The target is a DUF7352 domain-containing protein from Agrobacterium.

Here is its sequence: MAIAVHKQSIDLNKDVQSDSTVTLKLPPWSEILAIAEQEVGSGRLAVWYRCNPGLPSDCDRTIHVVGIGHPCPPKVKARYISTILLHGGSLVLHFFEEAA

And here is our starting minibinder: LSYKYVSKFFKSEASKRILVKYADKEEFYGNSDKIVDDIVDDIMKNLKVDVSEKELKEAFRKSIKLLYFLAVQLKAESQ

Predicted structure:
Amino acid sequence: MAIAVHKQSIDLNKDVQSDSTVTLKLPPWSEILAIAEQEVGSGRLAVWYRCNPGLPSDCDRTIHVVGIGHPCPPKVKARYISTILLHGGSLVLHFFEEAA
Amino acid sequence: LSYKYVSKFFKSEASKRILVKYADKEEFYGNSDKIVDDIVDDIMKNLKVDVSEKELKEAFRKSIKLLYFLAVQLKAESQ
């Protein structure tokens, strides 16, 4: 079984729900590696993950987008992924994956 | 937000104060049109821009969720 690193995109303006979450569809047993702005200034984020590319991307994974001053999910319910600095560091967003 | 608008917006203390004023979810989204209008008015008055007022308003409306994240951040940083 070949394991690969694949990428999906998040558009922060379109994909973030009112509860500050994003749902990604990934293959079963995928490991989210990082989230970052691939092209600086674009507002489009890349999500990299390890996966078996032979499996269908039909598992929902919930990511919390947490800004400074916003509520953060408790540690027991969410795993930290990464922090991104937007607009030269003027806006800071933290990303956590909700635990299953 | 396009690169040109973003760099000019983040230089404006008046626009930052507008965001801090509405740094509550219901207040922000209940006043989103006014917030965008006030920010765009500040930019058009105080900065040299090469896009129309209409284009600038549309750009900020498309980024409204990022503006909300920024509003709450700016309020937290001011305290």

Every structure and binding outcome we discuss is computed rather than measured.

Our first variant combines F10Y, K25L, F69N and Q73Y. Due to these substitutions, the predicted interaction is severely undermined. In the starting binder, F69 rests against target V65, H70 and L93, F10 meets target H87 and S90, and K25 and Q73 hydrogen-bond to the target's backbone. The variant cannot be placed reliably, and we cannot single out a culprit.

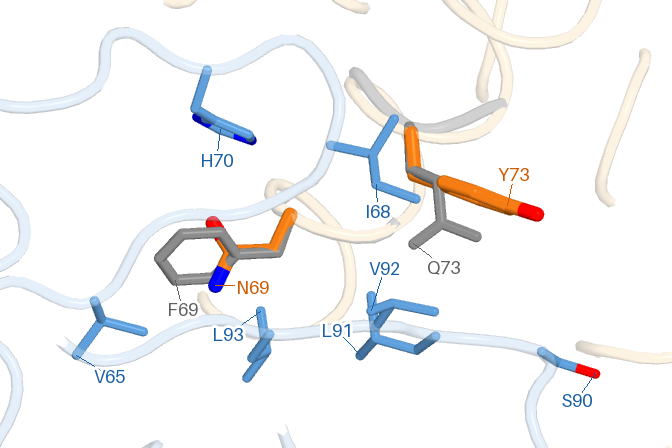
Q73Y and F69N are laid onto the earlier pose near target V65, H70 and V92, with old side chains gray, new ones orange and target residues blue. Dashes in these pictures mark polar contacts in a single prediction; the text counts only contacts that most of the models share.

Back on the starting design, the S63A substitution enhances predicted affinity. Serine and alanine both only graze target N13. Elsewhere, binder S7 gains packing and a hydrogen bond with target H87, while binder F10 shifts its packing from target S90 to L91, so the benefit may be indirect. This becomes the running best.

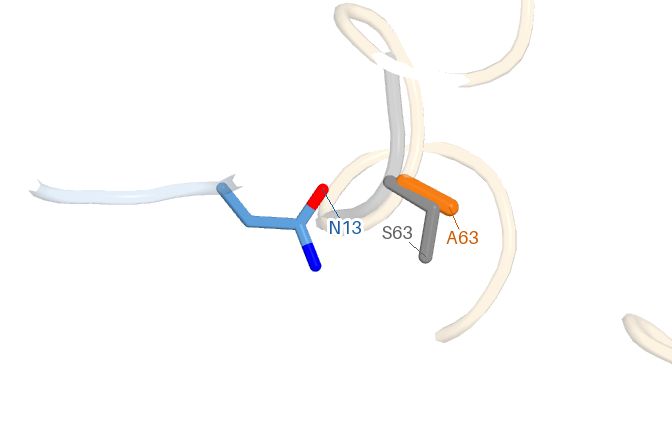
S63A is shown beside target N13.

Together, F10K, K62H, A63H and F69M likely make a much looser binder than the running best, according to the prediction. No dependable pose emerges. Losing the aromatic rings that lie against target H87 and H70 is a plausible cause, though the new histidines could contribute too.

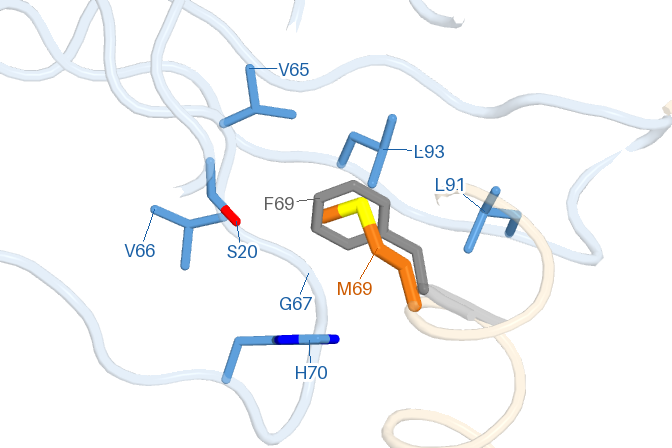
F69M is shown among target V65, G67, H70 and L93.

Introducing F69Y into the running best increases its predicted affinity. The ring keeps its contacts with target V65, G67, H70 and L93, and the residue now hydrogen-bonds to target S20 and the backbone of V65. Tyrosine seems to suit a greasy site with polar partners within reach of its hydroxyl. A backbone hydrogen bond between binder Q73 and target I68 is lost, but we carry Y69 forward alongside A63.

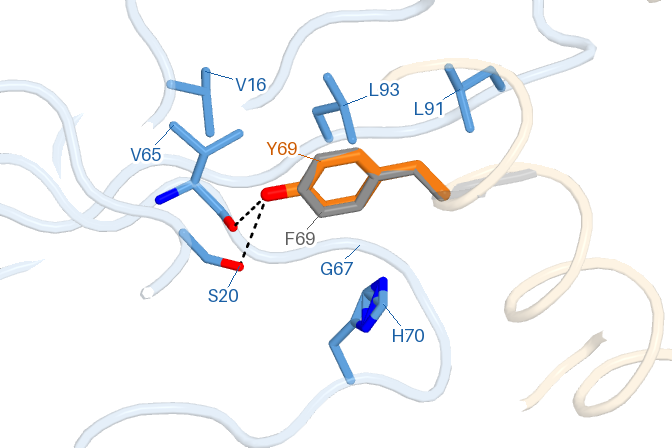
F69Y is shown with target S20, V65, H70 and L93.

For A63Y, predicted binding is far lower. Alanine lightly brushes target N13, whereas the tyrosine variant has no trustworthy placement. The larger side chain may be hard to accommodate among its present neighbors, but we have no contacts to confirm that.

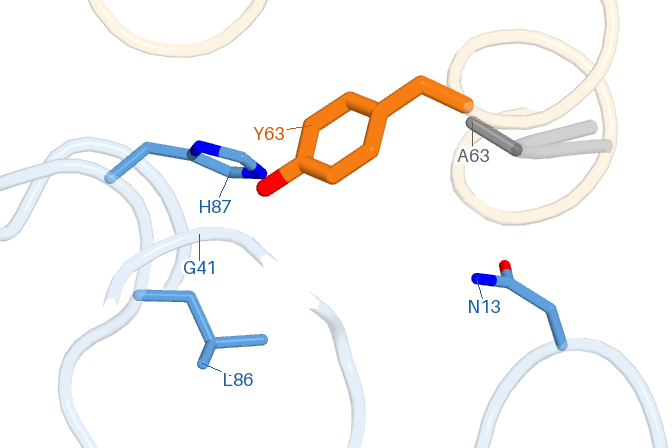
A63Y is laid onto the earlier pose near target N13, G41 and H87.

Due to our next substitution, Y68S, the modelled interaction is greatly weakened. Binder Y68 hardly reaches target H70, yet with serine the complex has no convincing arrangement. Direct contact explains little here; perhaps the ring supports the binder's own structure. We keep Y68.

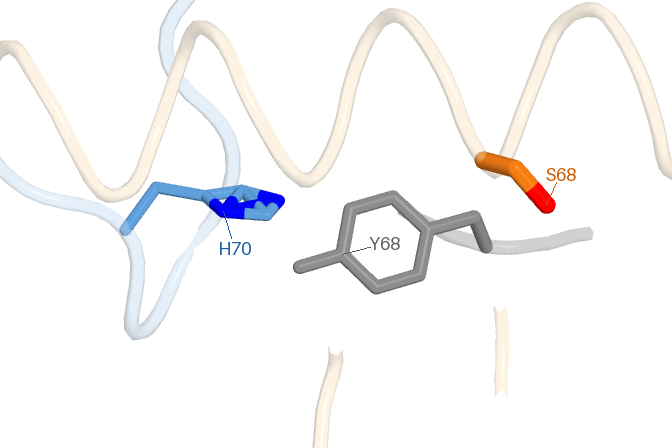
Y68S is overlaid on the earlier pose beside target H70.

The F10L, A63V, K65L and L70A substitutions together reduce predicted affinity. Binder L10 keeps target H87 but loses the contacts phenylalanine makes with target S90 and L91, and binder A70 only skims L91, where leucine packs. Binder L65 lies against target L12, N13 and V16, but lacks lysine's hydrogen bond to the V16 backbone. Thinner packing and lost hydrogen bonds may share the blame.

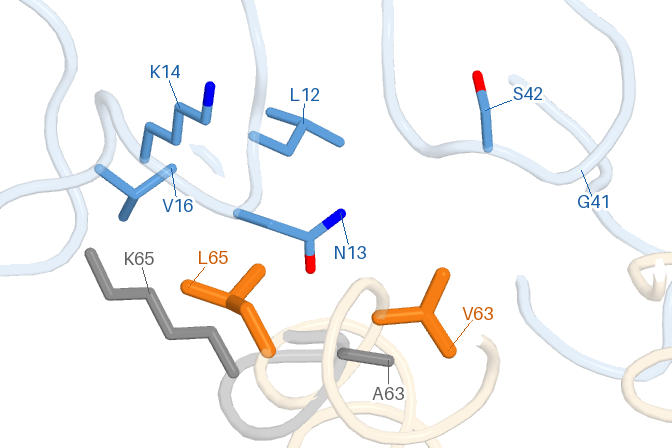
K65L and A63V are shown with target L12, N13, V16 and G41.

Next come S7T, A63Y, I64L and L66Q, which are expected to make a tighter binder than the running best. Binder Q66 gives up leucine's contacts with target L12 and L86, keeps L91, and hydrogen-bonds to N13 and H87. Binder Y63 now rests against target N13, T7 preserves serine's contacts with target H87, and position 64 stays off the interface.

Remember that A63Y alone does badly, so its effect depends on its company. Perhaps the glutamine amide organizes this polar patch in a way that admits the ring, but no variant isolates that. All four substitutions enter the running best.

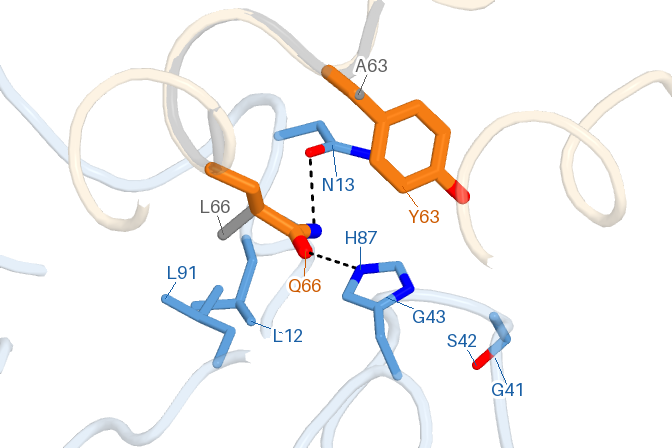
L66Q and A63Y are shown with target N13, H87 and L91.

Introducing A76G sharply decreases predicted affinity. Alanine's faint contact with target I68 and G69 disappears. Farther away, binder T7 loses its hydrogen bond to target H87 as Y3 gains one, and binder F10 leaves target L91. Glycine may loosen the fourth helix and so disturb how the whole binder sits. We keep alanine.

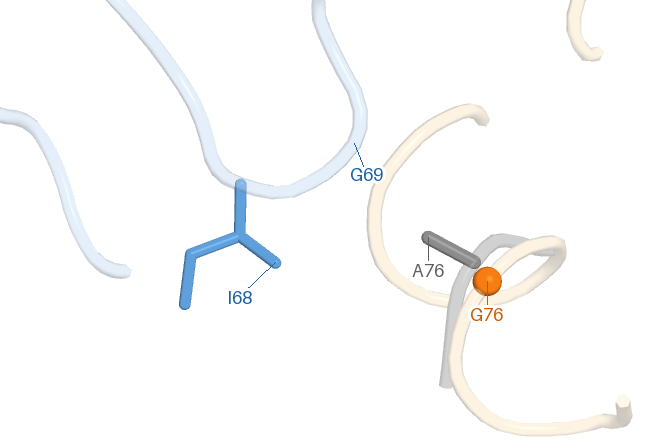
A76G is shown beside target I68 and G69.

For Y3R, computed binding is about steady. Where tyrosine just grazes target G41, arginine lies along E39, G41 and S42 and forms a salt bridge with E39. Binder Y63 also gains a hydrogen bond to the target's G41 backbone. The cost of immobilizing arginine and stripping away its water may offset these gains. The running best stands.

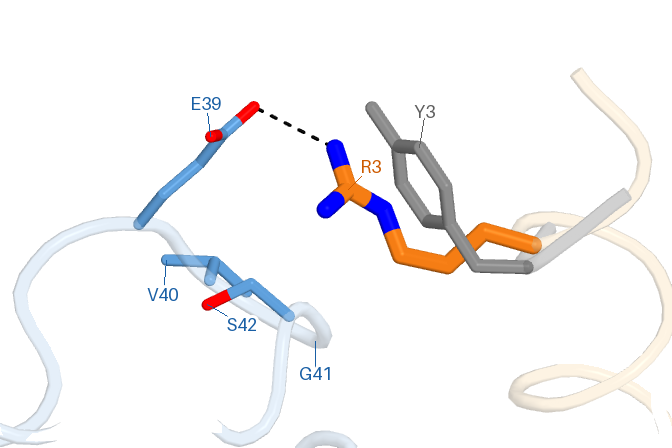
Y3R is shown with target E39, G41 and S42.

With K11E, the predicted interaction is essentially undisturbed. Both side chains only brush target H87, G88 and S90, which probably explains why reversing the charge matters so little. Binder Y63 picks up contact with target H87 without evident benefit, and we stay with K11.

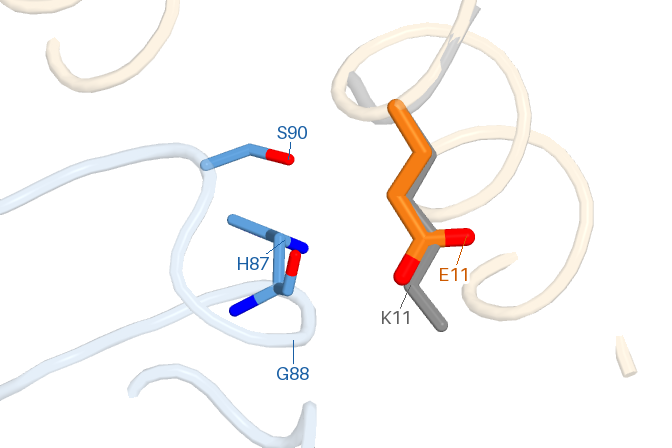
K11E is shown near target H87, G88 and S90.

The Y69N substitution greatly reduces predicted affinity, leaving no credible pose. Asparagine can form hydrogen bonds, but it is presumably too short to reach target S20 and the V65 backbone while also covering H70 and L93. This single change shows how much the design depends on its tyrosine.

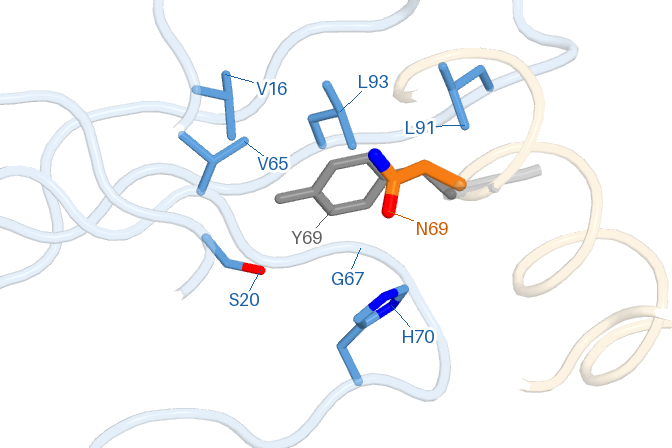
Y69N is laid onto the earlier pose among target S20, V65, H70 and L93.

Y63E, K65D, Q73M and E77D are predicted to make a far looser binder than the running best. We have no reliable pose, so we reason from what is removed. Binder Y63 covers target N13, K65 bonds to the backbone of target K14 and V16, and Q73 to that of S90 and V92. Aspartate and methionine side chains cannot donate such hydrogen bonds, which may account for part of the loss. Binder E77 has only a glancing contact with target I68 to lose.

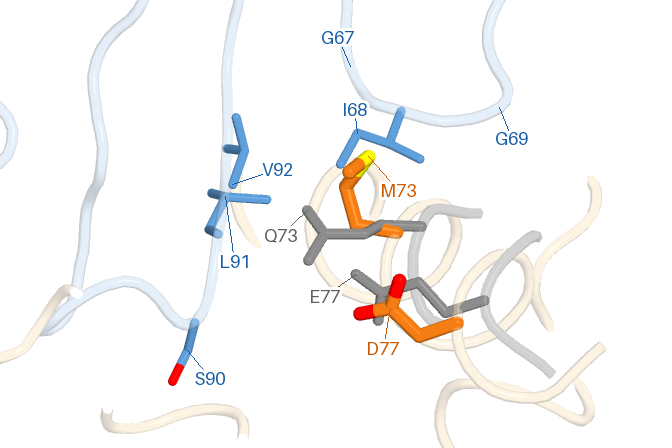
Q73M and E77D are overlaid on the earlier pose near target I68, S90 and V92.

Introducing Y3F, Y68R, Y69W and V72I decreases predicted affinity. Binder W69 keeps target V65 and L93 and reaches L12 and V16, but gives up G67, H70 and tyrosine's hydrogen bonds. Binder K25 and K65 also lose their bonds to target S18 and V16, respectively. Contacts at binder positions 68 and 72 are unchanged, while F3 spreads over target G41 to G43, L86 and H87. The extra packing apparently fails to repay the lost hydrogen bonds.

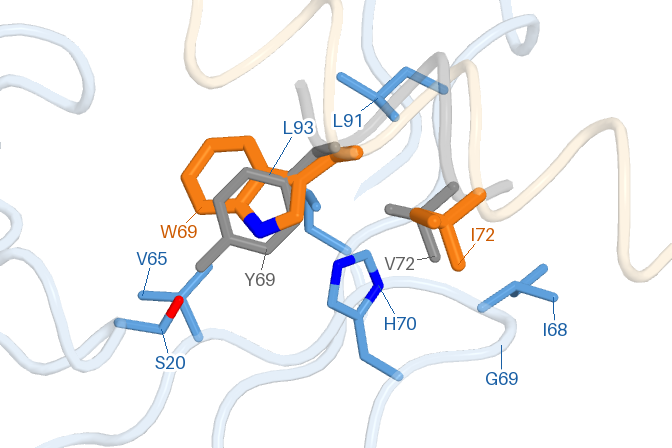
Y69W and V72I are shown with target S20, V65, G69 and H70.

For G30S, I43V, K62Y and Y69L together, modelled binding is lower. Binder Y62 gains a hydrogen bond to target D11 and settles against N13 and K14, while binder positions 30 and 43 make no lasting contact. Binder L69 retains only target H70 and L93. That loss is a plausible cause, although the substitutions are not separated.

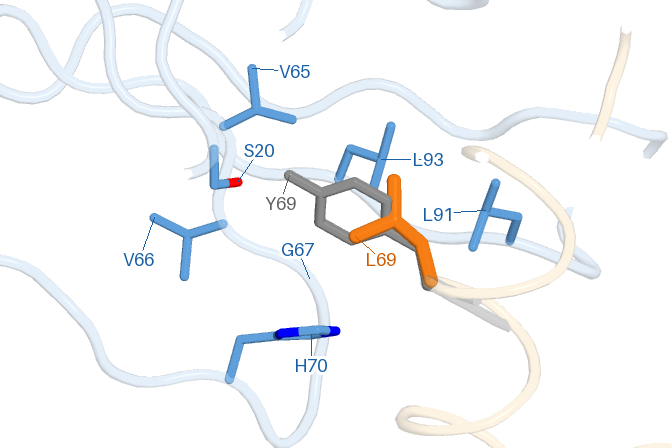
Y69L is shown among target S20, V65, H70 and L93.

Due to Y3W, the predicted interaction is badly undermined. A light touch on target G41 becomes a hydrogen bond between backbones, but binder T7 loses its bond to target H87, and binder F10 comes away from target H87 and L91. The bulky indole may displace the first helix.

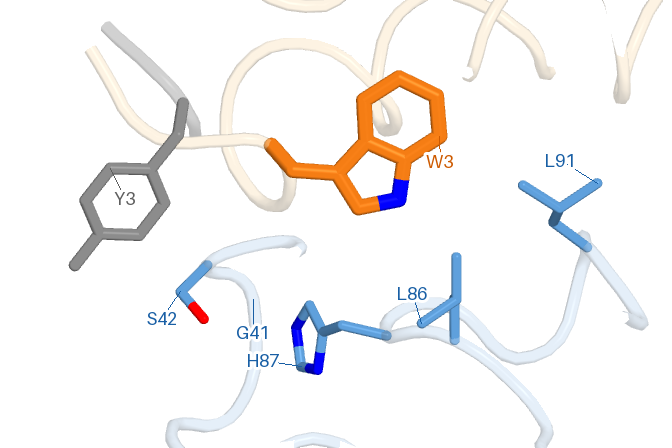
Y3W is shown near target G41, H87 and L91.

The best design overall is therefore the one carrying S7T, S63Y, I64L, L66Q and F69Y relative to the start. It is predicted to bind far better than the starting design, with a confidently modelled interface.

Here is its sequence: LSYKYVTKFFKSEASKRILVKYADKEEFYGNSDKIVDDIVDDIMKNLKVDVSEKELKEAFRKYLKQLYYLAVQLKAESQ

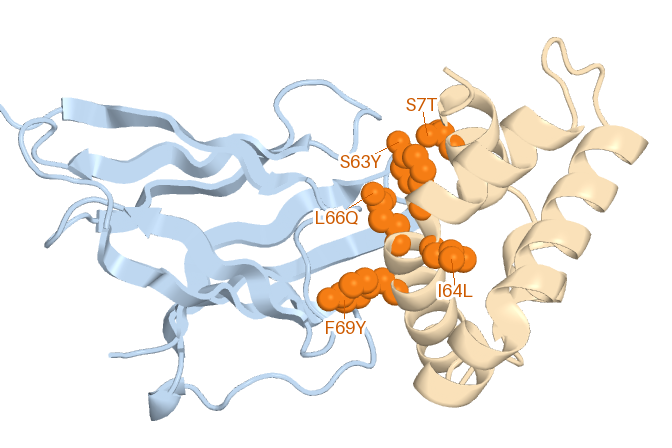
The final complex is shown with the target pale blue, the binder pale orange and the side chains that differ from the start as orange spheres.

So what does this target want? The predictions most clearly favor tyrosine at binder position 69, with its ring against target V65, G67, H70 and L93 and its hydroxyl available to S20 and the V65 backbone. Along the same helix, they favor hydrogen-bond donors: K65 for the backbone of target K14 and V16, Q66 for target N13 and H87, and Q73 for the backbone of target S90 and V92. That evidence comes from combined substitutions, so it is less direct.

The favored design also sets a nonpolar V72 against target G69 and H70, and bonds K25 to the backbone of target S18. Its first helix holds target H87 with a small hydroxyl side chain at position 7 and phenylalanine at 10. Tyrosine at binder position 63 is favored only alongside its accompanying substitutions.

The predictions argue against asparagine at binder position 69, and less directly against leucine, methionine or tryptophan there. They also disfavor serine at 68, glycine at 76 and tryptophan at 3. Above all, they favor preserving the central packing and hydrogen bonds over adding contacts at the edge.